Student: What is the target, and where does the antibody sit?

Tutor: The target is methionine--tRNA ligase, or a portion of it. The site is mostly loops, with some strand residues, and mixes charged side chains with nonpolar surface.

Student: Here are the starting sequences, numbered sequentially along each chain rather than by an antibody convention.

Target: MKNLIAFPDFAKIDLRVGEVLTAEKLEKSEKLLRLQVDFGEEIGQRQILAGISQFYNPEDLIGRQVIAIVNLEPRKIMGLESQGMLLAAGEEEAVLLMPDKKIKTGTLIR

Antibody Fv: VH: QVQLVQSGAEVKKPGASVKVSCKAFGYTFIKFWIHWVRQAPGQGLEWVGWINPDDGQTNYAQKFQGRVTMTRDTSISTAYMELSRLRSDDTAVYYCARKGMFSFGFAIWGQGTMVTVSS VL: DIQMTQSPSSVSASVGDRVTIACRASESIVIDVNWYQQRPGKAPQLLIYAAVILQSGVPSRFSGSGSGTDFTLTINSLQPEDFATYYCQQSFEEPTTFGGGTKLEIK

Predicted complex (target, then binder):
């Protein structure tokens, strides 16, 4: 188990519901999908590179709701900017987290 | 338990070829690429290339292009690396390796196969 | 290709010491650095990925830091099993490349 943190540390993380607009597999990448994800009017559209291509087909992700952190510093991967990170679980498989029920895109996760 | 098990040591003469095997256990073989990395005696690590077991696509470091061939047999969860026209400076331990689920680092390594090239 | 320059090439230290090992990339790789431990006659073992994340099962006395071009592996309170060779690796672009290694020896 990781060390305990105080609630203010958790509160620094901005987690949102996003909707996948486009998805494509990056050529010559073992893990990466290139996603365009809508986070509503406040945040807008973000490009996210997600290491899930081994377990998700791009076409099955379009229109799907996901959970992402939107306040990570952007980083470049393979010459492309990634502006957030999808949440996933698993040991030898990646399983995306999603809202239990469909909800307004951009909704804050608490 | 996830592991990679390699074939035994080989002694070859210059100009010959060697084929090293890497058998995967404990995970879905076609879902993860197999990378090959070599280490000359007393030296550091050098990436040779990868194979995608799902479709057989490969990518080789430029240094090995034209001399290395990577293949796989999905029915026995085994990857292969063949190096041709061997030279004395190909003497090294050859490792197969796999990335972790959430890491781009090589979390799983085979035990290594010593290939000695001598006249 | 991205070159990884590792320093020092060797370190002599005692059990209980704190040791730092540096790795410099020839161009920015953001945080795409992995660290490995290799004991004599054994395959490398992943310690740290993404510059700062401990691989599962790795003791908390190991830590990584850095971003951009300059990265550090730190071992707090050395244990007898920590005397090995350490390698950094960039996984930012192909060909993936490794540092030259740092041999950590008992004083």
């Amino acid at each position: 188990m990781k060390n305990l943190i105080a609630f203010p540390d958790f509160a620094k993380i901005d987690l949102r519901v996003g909707e996948v607009l486009t998805a494509e597999k990056l050529e010559k990448s073992e893990k990466l999908l290139r996603l365009q994800v809508d986070f509503g009017e406040e945040i807008g559209q973000r490009q996210i590179l997600a290491g899930i291509s081994q377990f998700y087909n791009p076409e099955d992700l379009i229109g799907r709701q996901v959970i992402a952190i939107v306040n990570l510093e952007p980083r470049k991967i393979m010459g492309l900017e990634s502006q957030g990170m999808l949440l996933a679980a698993g040991e030898e498989e990646a399983v995306l987290l999603m809202p239990d029920k469909k909800i307004k895109t951009g909704t804050l996760i608490r | 338990q996830v592991q990679l098990v390699q074939s035994g040591a080989e002694v070859k003469k210059p100009g010959a070829s060697v084929k090293v095997s890497c058998k995967a256990f404990g995970y879905t073989f076609i879902k993860f690429w197999i990378h090959w990395v070599r280490q000359a005696p007393g030296q550091g690590l050098e990436w040779v290339g990868w194979i995608n077991p799902d479709d057989g696509q490969t990518n080789y470091a430029q240094k090995f292009q034209g001399r290395v061939t990577m293949t796989r047999d999905t029915s026995i969860s085994t990857a292969y690396m063949e190096l041709s026209r061997l030279r004395s400076d190909d003497t090294a331990v050859y490792y197969c390796a796999r990335k972790g689920m959430f890491s781009f680092g090589f979390a799983i390594w085979g035990q290594g196969t010593m290939v000695t090239v001598s006249s | 290709d991205i070159q990884m320059t590792q320093s020092p090439s060797s370190v002599s230290a005692s059990v209980g010491d704190r040791v730092t090992i540096a790795c410099r990339a020839s161009e920015s790789i953001v945080i795409d650095v992995n660290w490995y431990q290799q004991r004599p006659g054994k395959a490398p073992q992943l310690l740290i990925y993404a510059a700062v994340i401990l691989q599962s099962g790795v003791p908390s006395r190991f830590s990584g830091s850095g971003s951009g071009t300059d990265f550090t592996l730190t071992i707090n309170s050395l244990q007898p099993e920590d005397f090995a060779t350490y390698y950094c690796q960039q996984s930012f672009e192909e060909p993936t490349t490794f540092g030259g290694g740092t041999k950590l020896e008992i004083k």

How do they meet?

Tutor: Heavy CDR-H3 lies against target Lys31, Phe55 and the stretch from Ala89 to Ala94. Heavy CDR-H1 meets target Ser29, Glu30, Gln54 and Phe55, while light CDR-L1 reaches target Arg75. All the structures and binding effects we discuss are computed predictions, not laboratory measurements.

Student: Each step is compared with the parent, the best design so far. What does heavy Gln57Asp do?

Tutor: Predicted binding is stronger, and this becomes the parent. The CDR-H2 glutamine has no stable partner, whereas aspartate forms a salt bridge with target Lys28, a likely source of the gain. Heavy Phe102 also picks up packing against target Ala88 and Ala94.

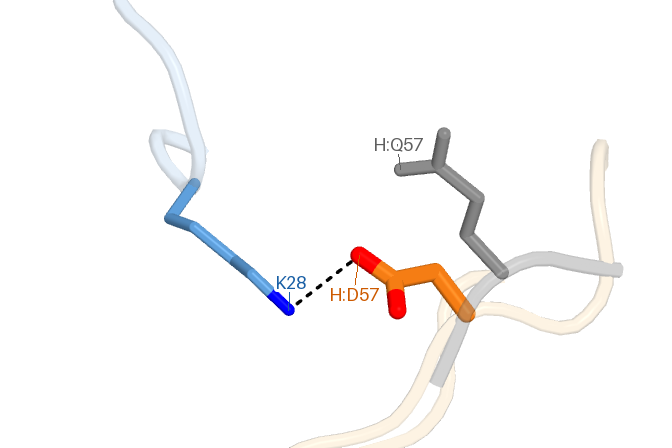
Heavy Gln57Asp beside target Lys28, with the old side chain gray, the new one orange and target residues blue. Only one of the repeated predictions is pictured each time, with dashes for its possible hydrogen bonds; the text counts only contacts that most of the models share.

Student: What about heavy Asp57Ala?

Tutor: It weakens predicted binding, so aspartate stays. Alanine has no charge to pair with target Lys28, which may explain the loss, though the modelled complex is too uncertain to show it.

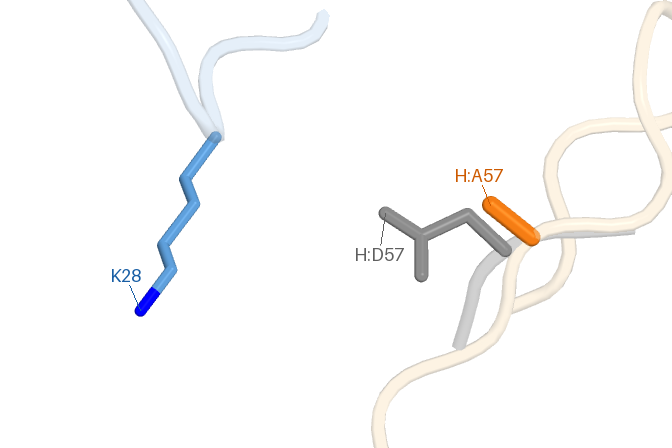
Heavy Asp57Ala beside target Lys28.

Student: And heavy Phe32Arg, in CDR-H1?

Tutor: Binding is predicted to be weaker. The parent's ring rests against target Gln54 and Phe55, and a flexible, charged side chain probably suits that surface less well. The variant has no reliable placement to inspect.

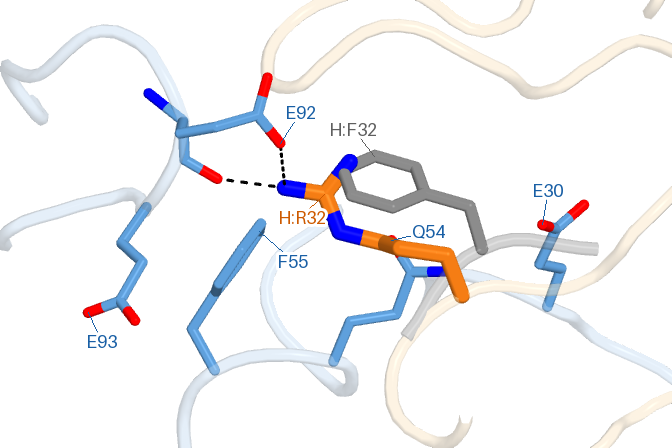
Heavy Phe32Arg with target Gln54, Phe55 and nearby glutamates.

Student: How does heavy Phe102His fare, in CDR-H3?

Tutor: Predicted binding is far weaker. Phenylalanine covers target Ala88, Ala89, Gly90 and Ala94, a patch of small, nonpolar residues. A smaller, more polar ring plausibly covers it poorly, but the new contacts are uncertain.

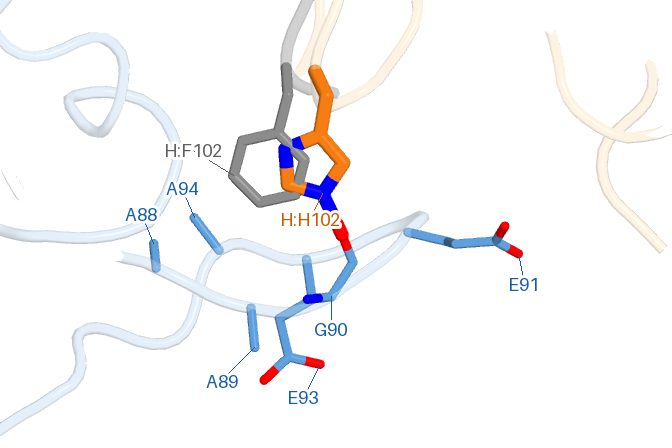
Heavy Phe102His with target Ala88, Ala89, Gly90 and Ala94.

Student: What happens with heavy Phe32Ile?

Tutor: Much weaker binding is predicted, with no dependable structure. Isoleucine is hydrophobic but branched, so I infer that packing against target Gln54 and Phe55 depends on shape as well as nonpolar character.

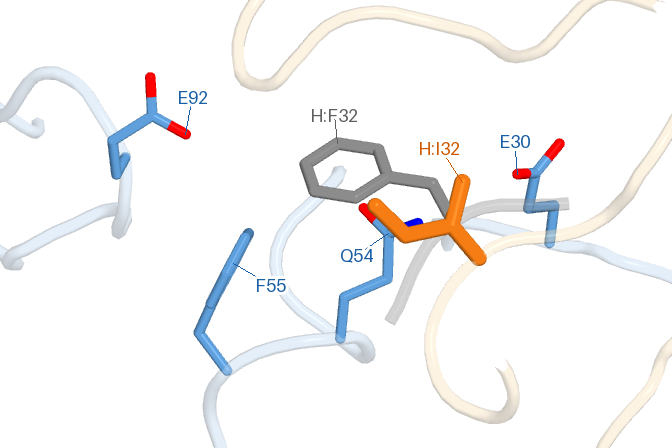
Heavy Phe32Ile with target Glu30, Gln54, Phe55 and Glu92.

Student: Suppose heavy Phe32Tyr and heavy Lys99Ser come together?

Tutor: The pair weakens predicted binding. Tyrosine adds a hydroxyl to the ring beside target Gln54 and Phe55. Serine replaces a CDR-H3 lysine that makes a salt bridge with target Glu30. Either could be responsible, and the resulting geometry is unresolved.

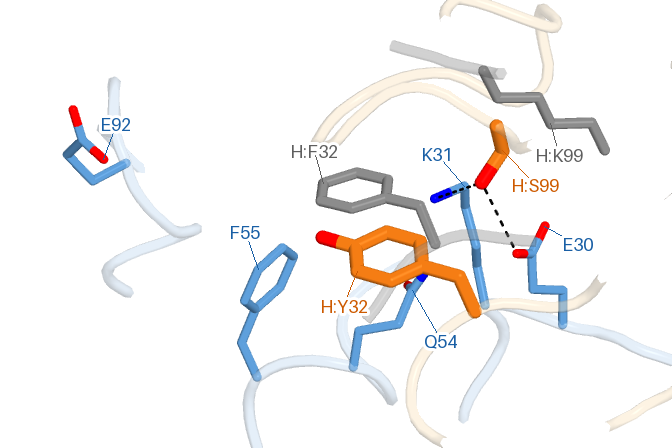
Heavy Phe32Tyr and Lys99Ser with target Glu30, Lys31, Gln54 and Phe55.

Student: What does heavy Met101Val do?

Tutor: Predicted binding is far stronger, and valine joins heavy Asp57 in the parent. Both versions of this CDR-H3 residue make a backbone hydrogen bond to target Lys31 and lie against target Phe55 and Glu91 through Ala94. The contacts therefore don't explain the gain. Perhaps the compact, branched valine fits more easily or steadies the loop.

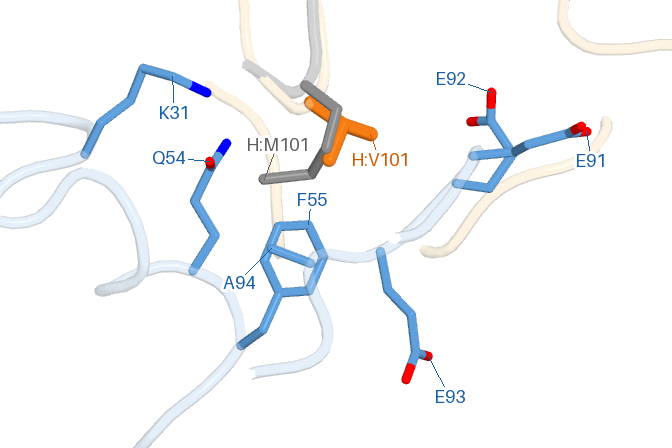
Heavy Met101Val with target Lys31, Phe55 and Glu91 through Ala94.

Student: And heavy Phe102Glu with heavy Phe104Trp?

Tutor: Together they make predicted binding much weaker. Tryptophan keeps its predecessor's contacts with target Lys31 and Leu32, while glutamate loses hold of the alanine-rich patch. A charge facing nonpolar surface is the likelier culprit, though this step doesn't separate the replacements.

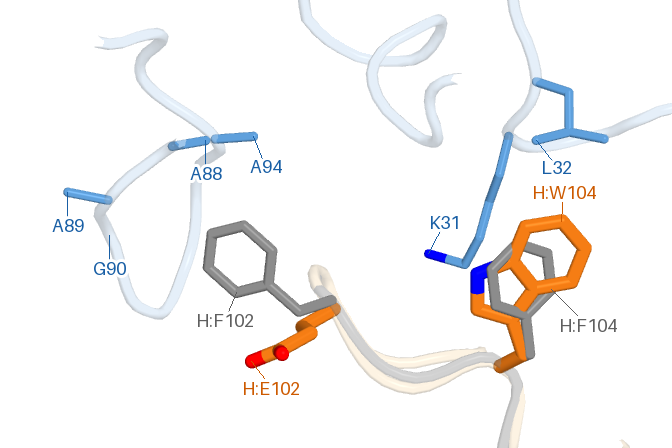
Heavy Phe102Glu and Phe104Trp with target Lys31, Leu32, Ala88 through Gly90, and Ala94.

Student: Between those positions, what about heavy Ser103Thr?

Tutor: Predicted binding is essentially unchanged, so serine stays. Both side chains only graze target Lys31. Some contacts elsewhere disappear without evident net cost, including the hydrogen bond from heavy His35 to target Glu30.

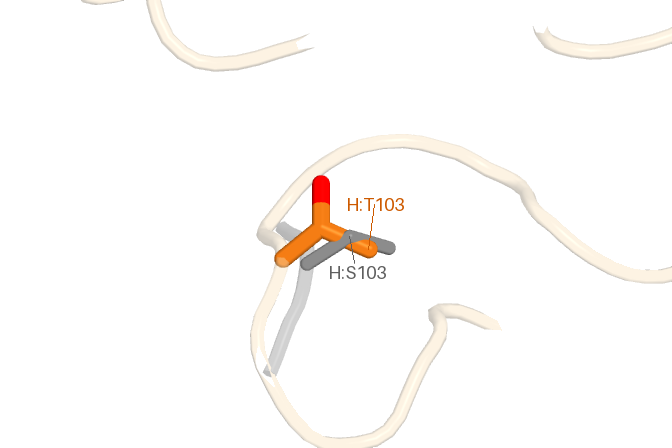
Heavy Ser103Thr, with no target residue near enough to draw.

Student: How does heavy Phe102Ile compare?

Tutor: It gives far weaker predicted binding. Isoleucine merely brushes target Gly90, where phenylalanine spans the patch, and heavy His35 and Lys99 lose their polar links to target Glu30. Hydrophobicity apparently cannot substitute for the ring's reach and flat face.

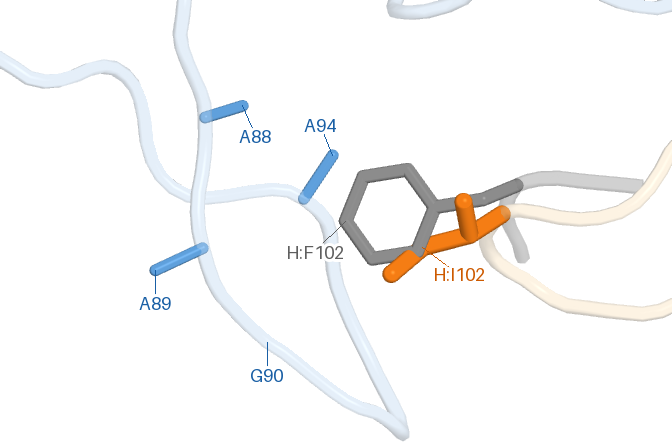
Heavy Phe102Ile with target Ala88, Ala89, Gly90 and Ala94.

Student: What comes of heavy Phe104Asp with light Val30Gln?

Tutor: Stronger binding is predicted, and both replacements enter the parent. In CDR-L1, valine hardly reaches target Arg75, whereas glutamine hydrogen-bonds to the backbone of target Lys76. Aspartate gives up the ring's packing against target Lys31 and Leu32, keeping only a faint touch on the lysine. Meanwhile, heavy Ser103 gains a backbone hydrogen bond to target Lys31, and heavy Lys99 settles against that same residue while losing its salt bridge to target Glu30. Neither replacement can take the credit alone.

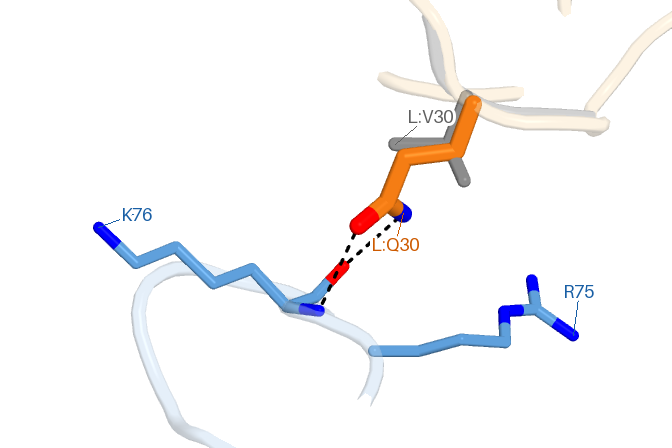
Light Val30Gln with target Arg75 and Lys76.

Student: What about heavy Val101Tyr?

Tutor: Predicted binding becomes much weaker. Tyrosine hydrogen-bonds to the backbone of target Glu92, but loses valine's backbone bond to target Lys31 and its contact with target Ala94. The salt bridge from heavy Arg98 to target Glu92 also goes, suggesting that the large ring displaces its surroundings.

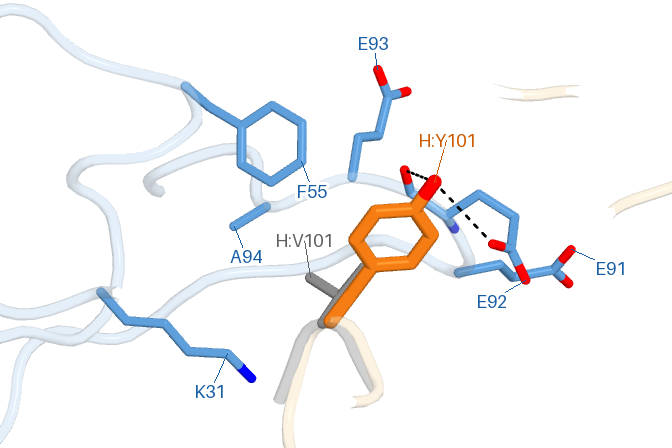
Heavy Val101Tyr with target Lys31, Phe55 and Glu91 through Ala94.

Student: And heavy Trp33Ser, in CDR-H1?

Tutor: The prediction is weaker binding. Tryptophan lies along target Lys28, Ser29 and Glu30, with a backbone hydrogen bond to the glutamate. Serine retains only packing against that glutamate. Heavy Trp50 gains contacts there, apparently too little to compensate, and heavy Gly100 loses its backbone bond to target Lys31.

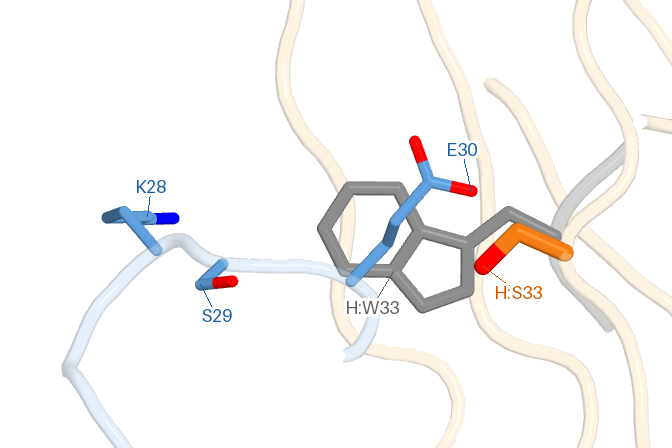
Heavy Trp33Ser with target Lys28, Ser29 and Glu30.

Student: How does light Gln30Tyr fare?

Tutor: Predicted binding holds about level, and glutamine stays. Tyrosine trades the hydrogen bond to target Lys76 for packing against target Arg75, which light Ile31 in turn relinquishes. The exchanges seem to balance.

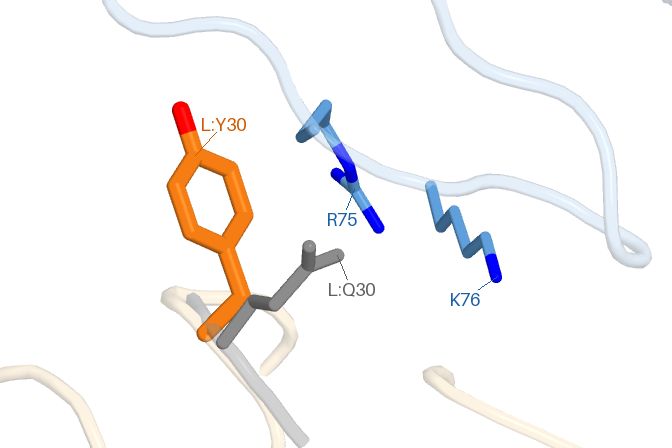
Light Gln30Tyr with target Arg75 and Lys76.

Student: What does heavy His35Arg do?

Tutor: It leaves predicted binding about the same and isn't kept. The CDR-H1 histidine only skims target Glu30 in this parent, while arginine forms a salt bridge with it. The cost of stripping water from the charges may cancel their attraction.

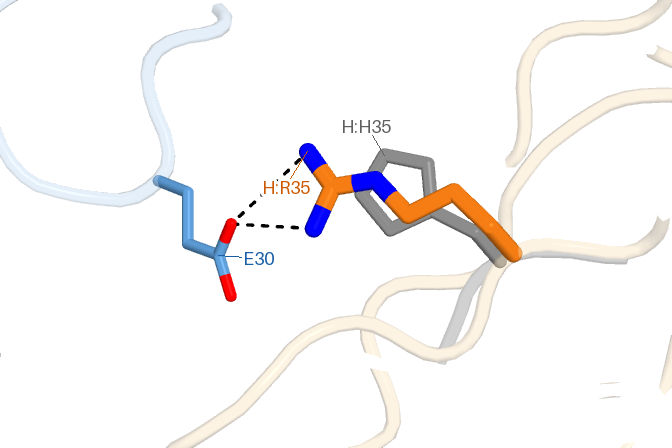
Heavy His35Arg beside target Glu30.

Student: And heavy Phe102Gln with heavy Ser103Glu?

Tutor: Predicted binding is weaker. Glutamine hydrogen-bonds to the backbone of target Gly90 but gives up the ring's packing, while glutamate preserves the backbone bond to target Lys31. Heavy Val2 and Arg98 both lose target Glu92. Losing the ring fits the other results at heavy 102, though either replacement may contribute.

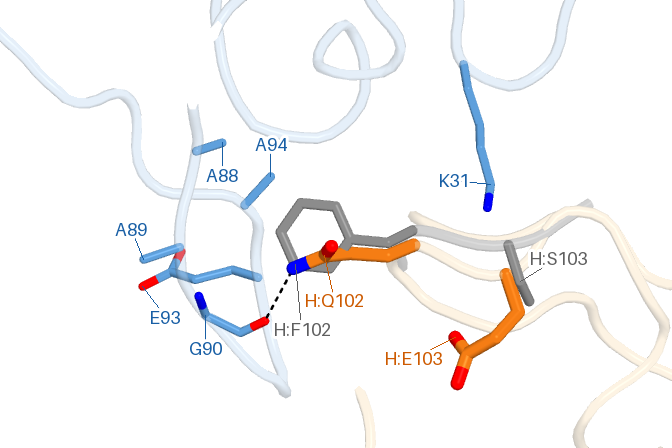
Heavy Phe102Gln and Ser103Glu with target Lys31, Ala88 through Gly90, Glu93 and Ala94.

Student: What happens with heavy Val101Trp?

Tutor: Binding is predicted to be far weaker. Tryptophan keeps valine's contacts and adds hydrogen bonds to the backbone of target Gly90, Glu91 and Glu93, while heavy Phe102 loses target Ala94. Those contacts hardly explain so large a drop. Crowding is plausible, since methionine and tyrosine also fare much worse than valine.

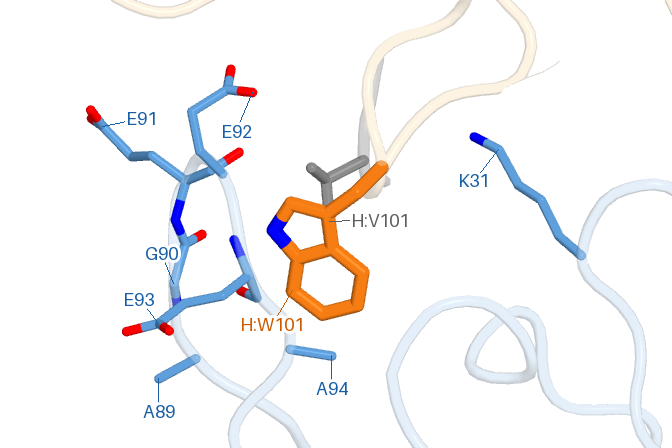
Heavy Val101Trp with target Lys31 and Ala89 through Ala94.

Student: Which design ranks highest overall?

Tutor: The one carrying heavy Gln57Asp, Met101Val and Phe104Asp with light Val30Gln. Its predicted binding is far stronger than the starting design's, and its interface is modelled with confidence.

Its sequence is: VH: QVQLVQSGAEVKKPGASVKVSCKAFGYTFIKFWIHWVRQAPGQGLEWVGWINPDDGDTNYAQKFQGRVTMTRDTSISTAYMELSRLRSDDTAVYYCARKGVFSDGFAIWGQGTMVTVSS VL: DIQMTQSPSSVSASVGDRVTIACRASESIQIDVNWYQQRPGKAPQLLIYAAVILQSGVPSRFSGSGSGTDFTLTINSLQPEDFATYYCQQSFEEPTTFGGGTKLEIK

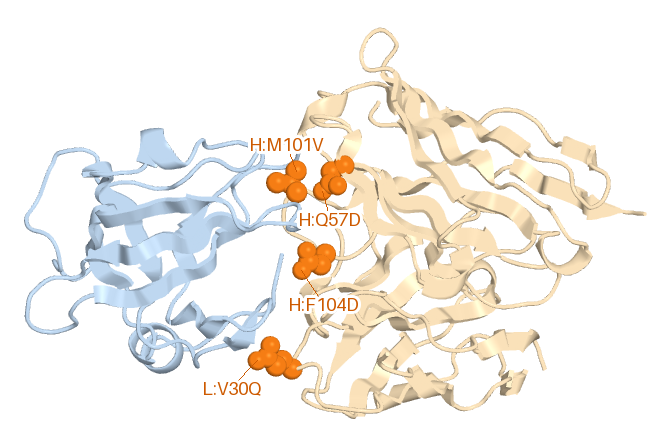
The whole complex, with the target pale blue, the antibody pale orange and side chains that differ from the start as orange spheres.

Student: So what does this target want from a binder?

Tutor: The predictions favor a CDR-H3 whose backbone hydrogen-bonds to target Lys31, with compact valine at heavy 101 and phenylalanine at heavy 102 over the alanine-rich patch. They also favor aromatic packing from heavy Phe32 against target Gln54 and Phe55, and from heavy Trp33 along target Lys28 through Glu30.

Around that core, the favored design pairs heavy Asp57 with target Lys28, heavy Arg98 with target Glu92, and light Asp32 with target Arg75, though only the first pairing is probed directly. Heavy Asp104 and light Gln30 are supported as a pair. Heavy 35, heavy 103 and light 30 show some tolerance.

The predictions argue against bulk at heavy 101, branched or polar substitutes at heavy 32 and 102, and shrinking heavy 33 to serine. An added hydrogen bond or salt bridge does not by itself mean stronger predicted binding.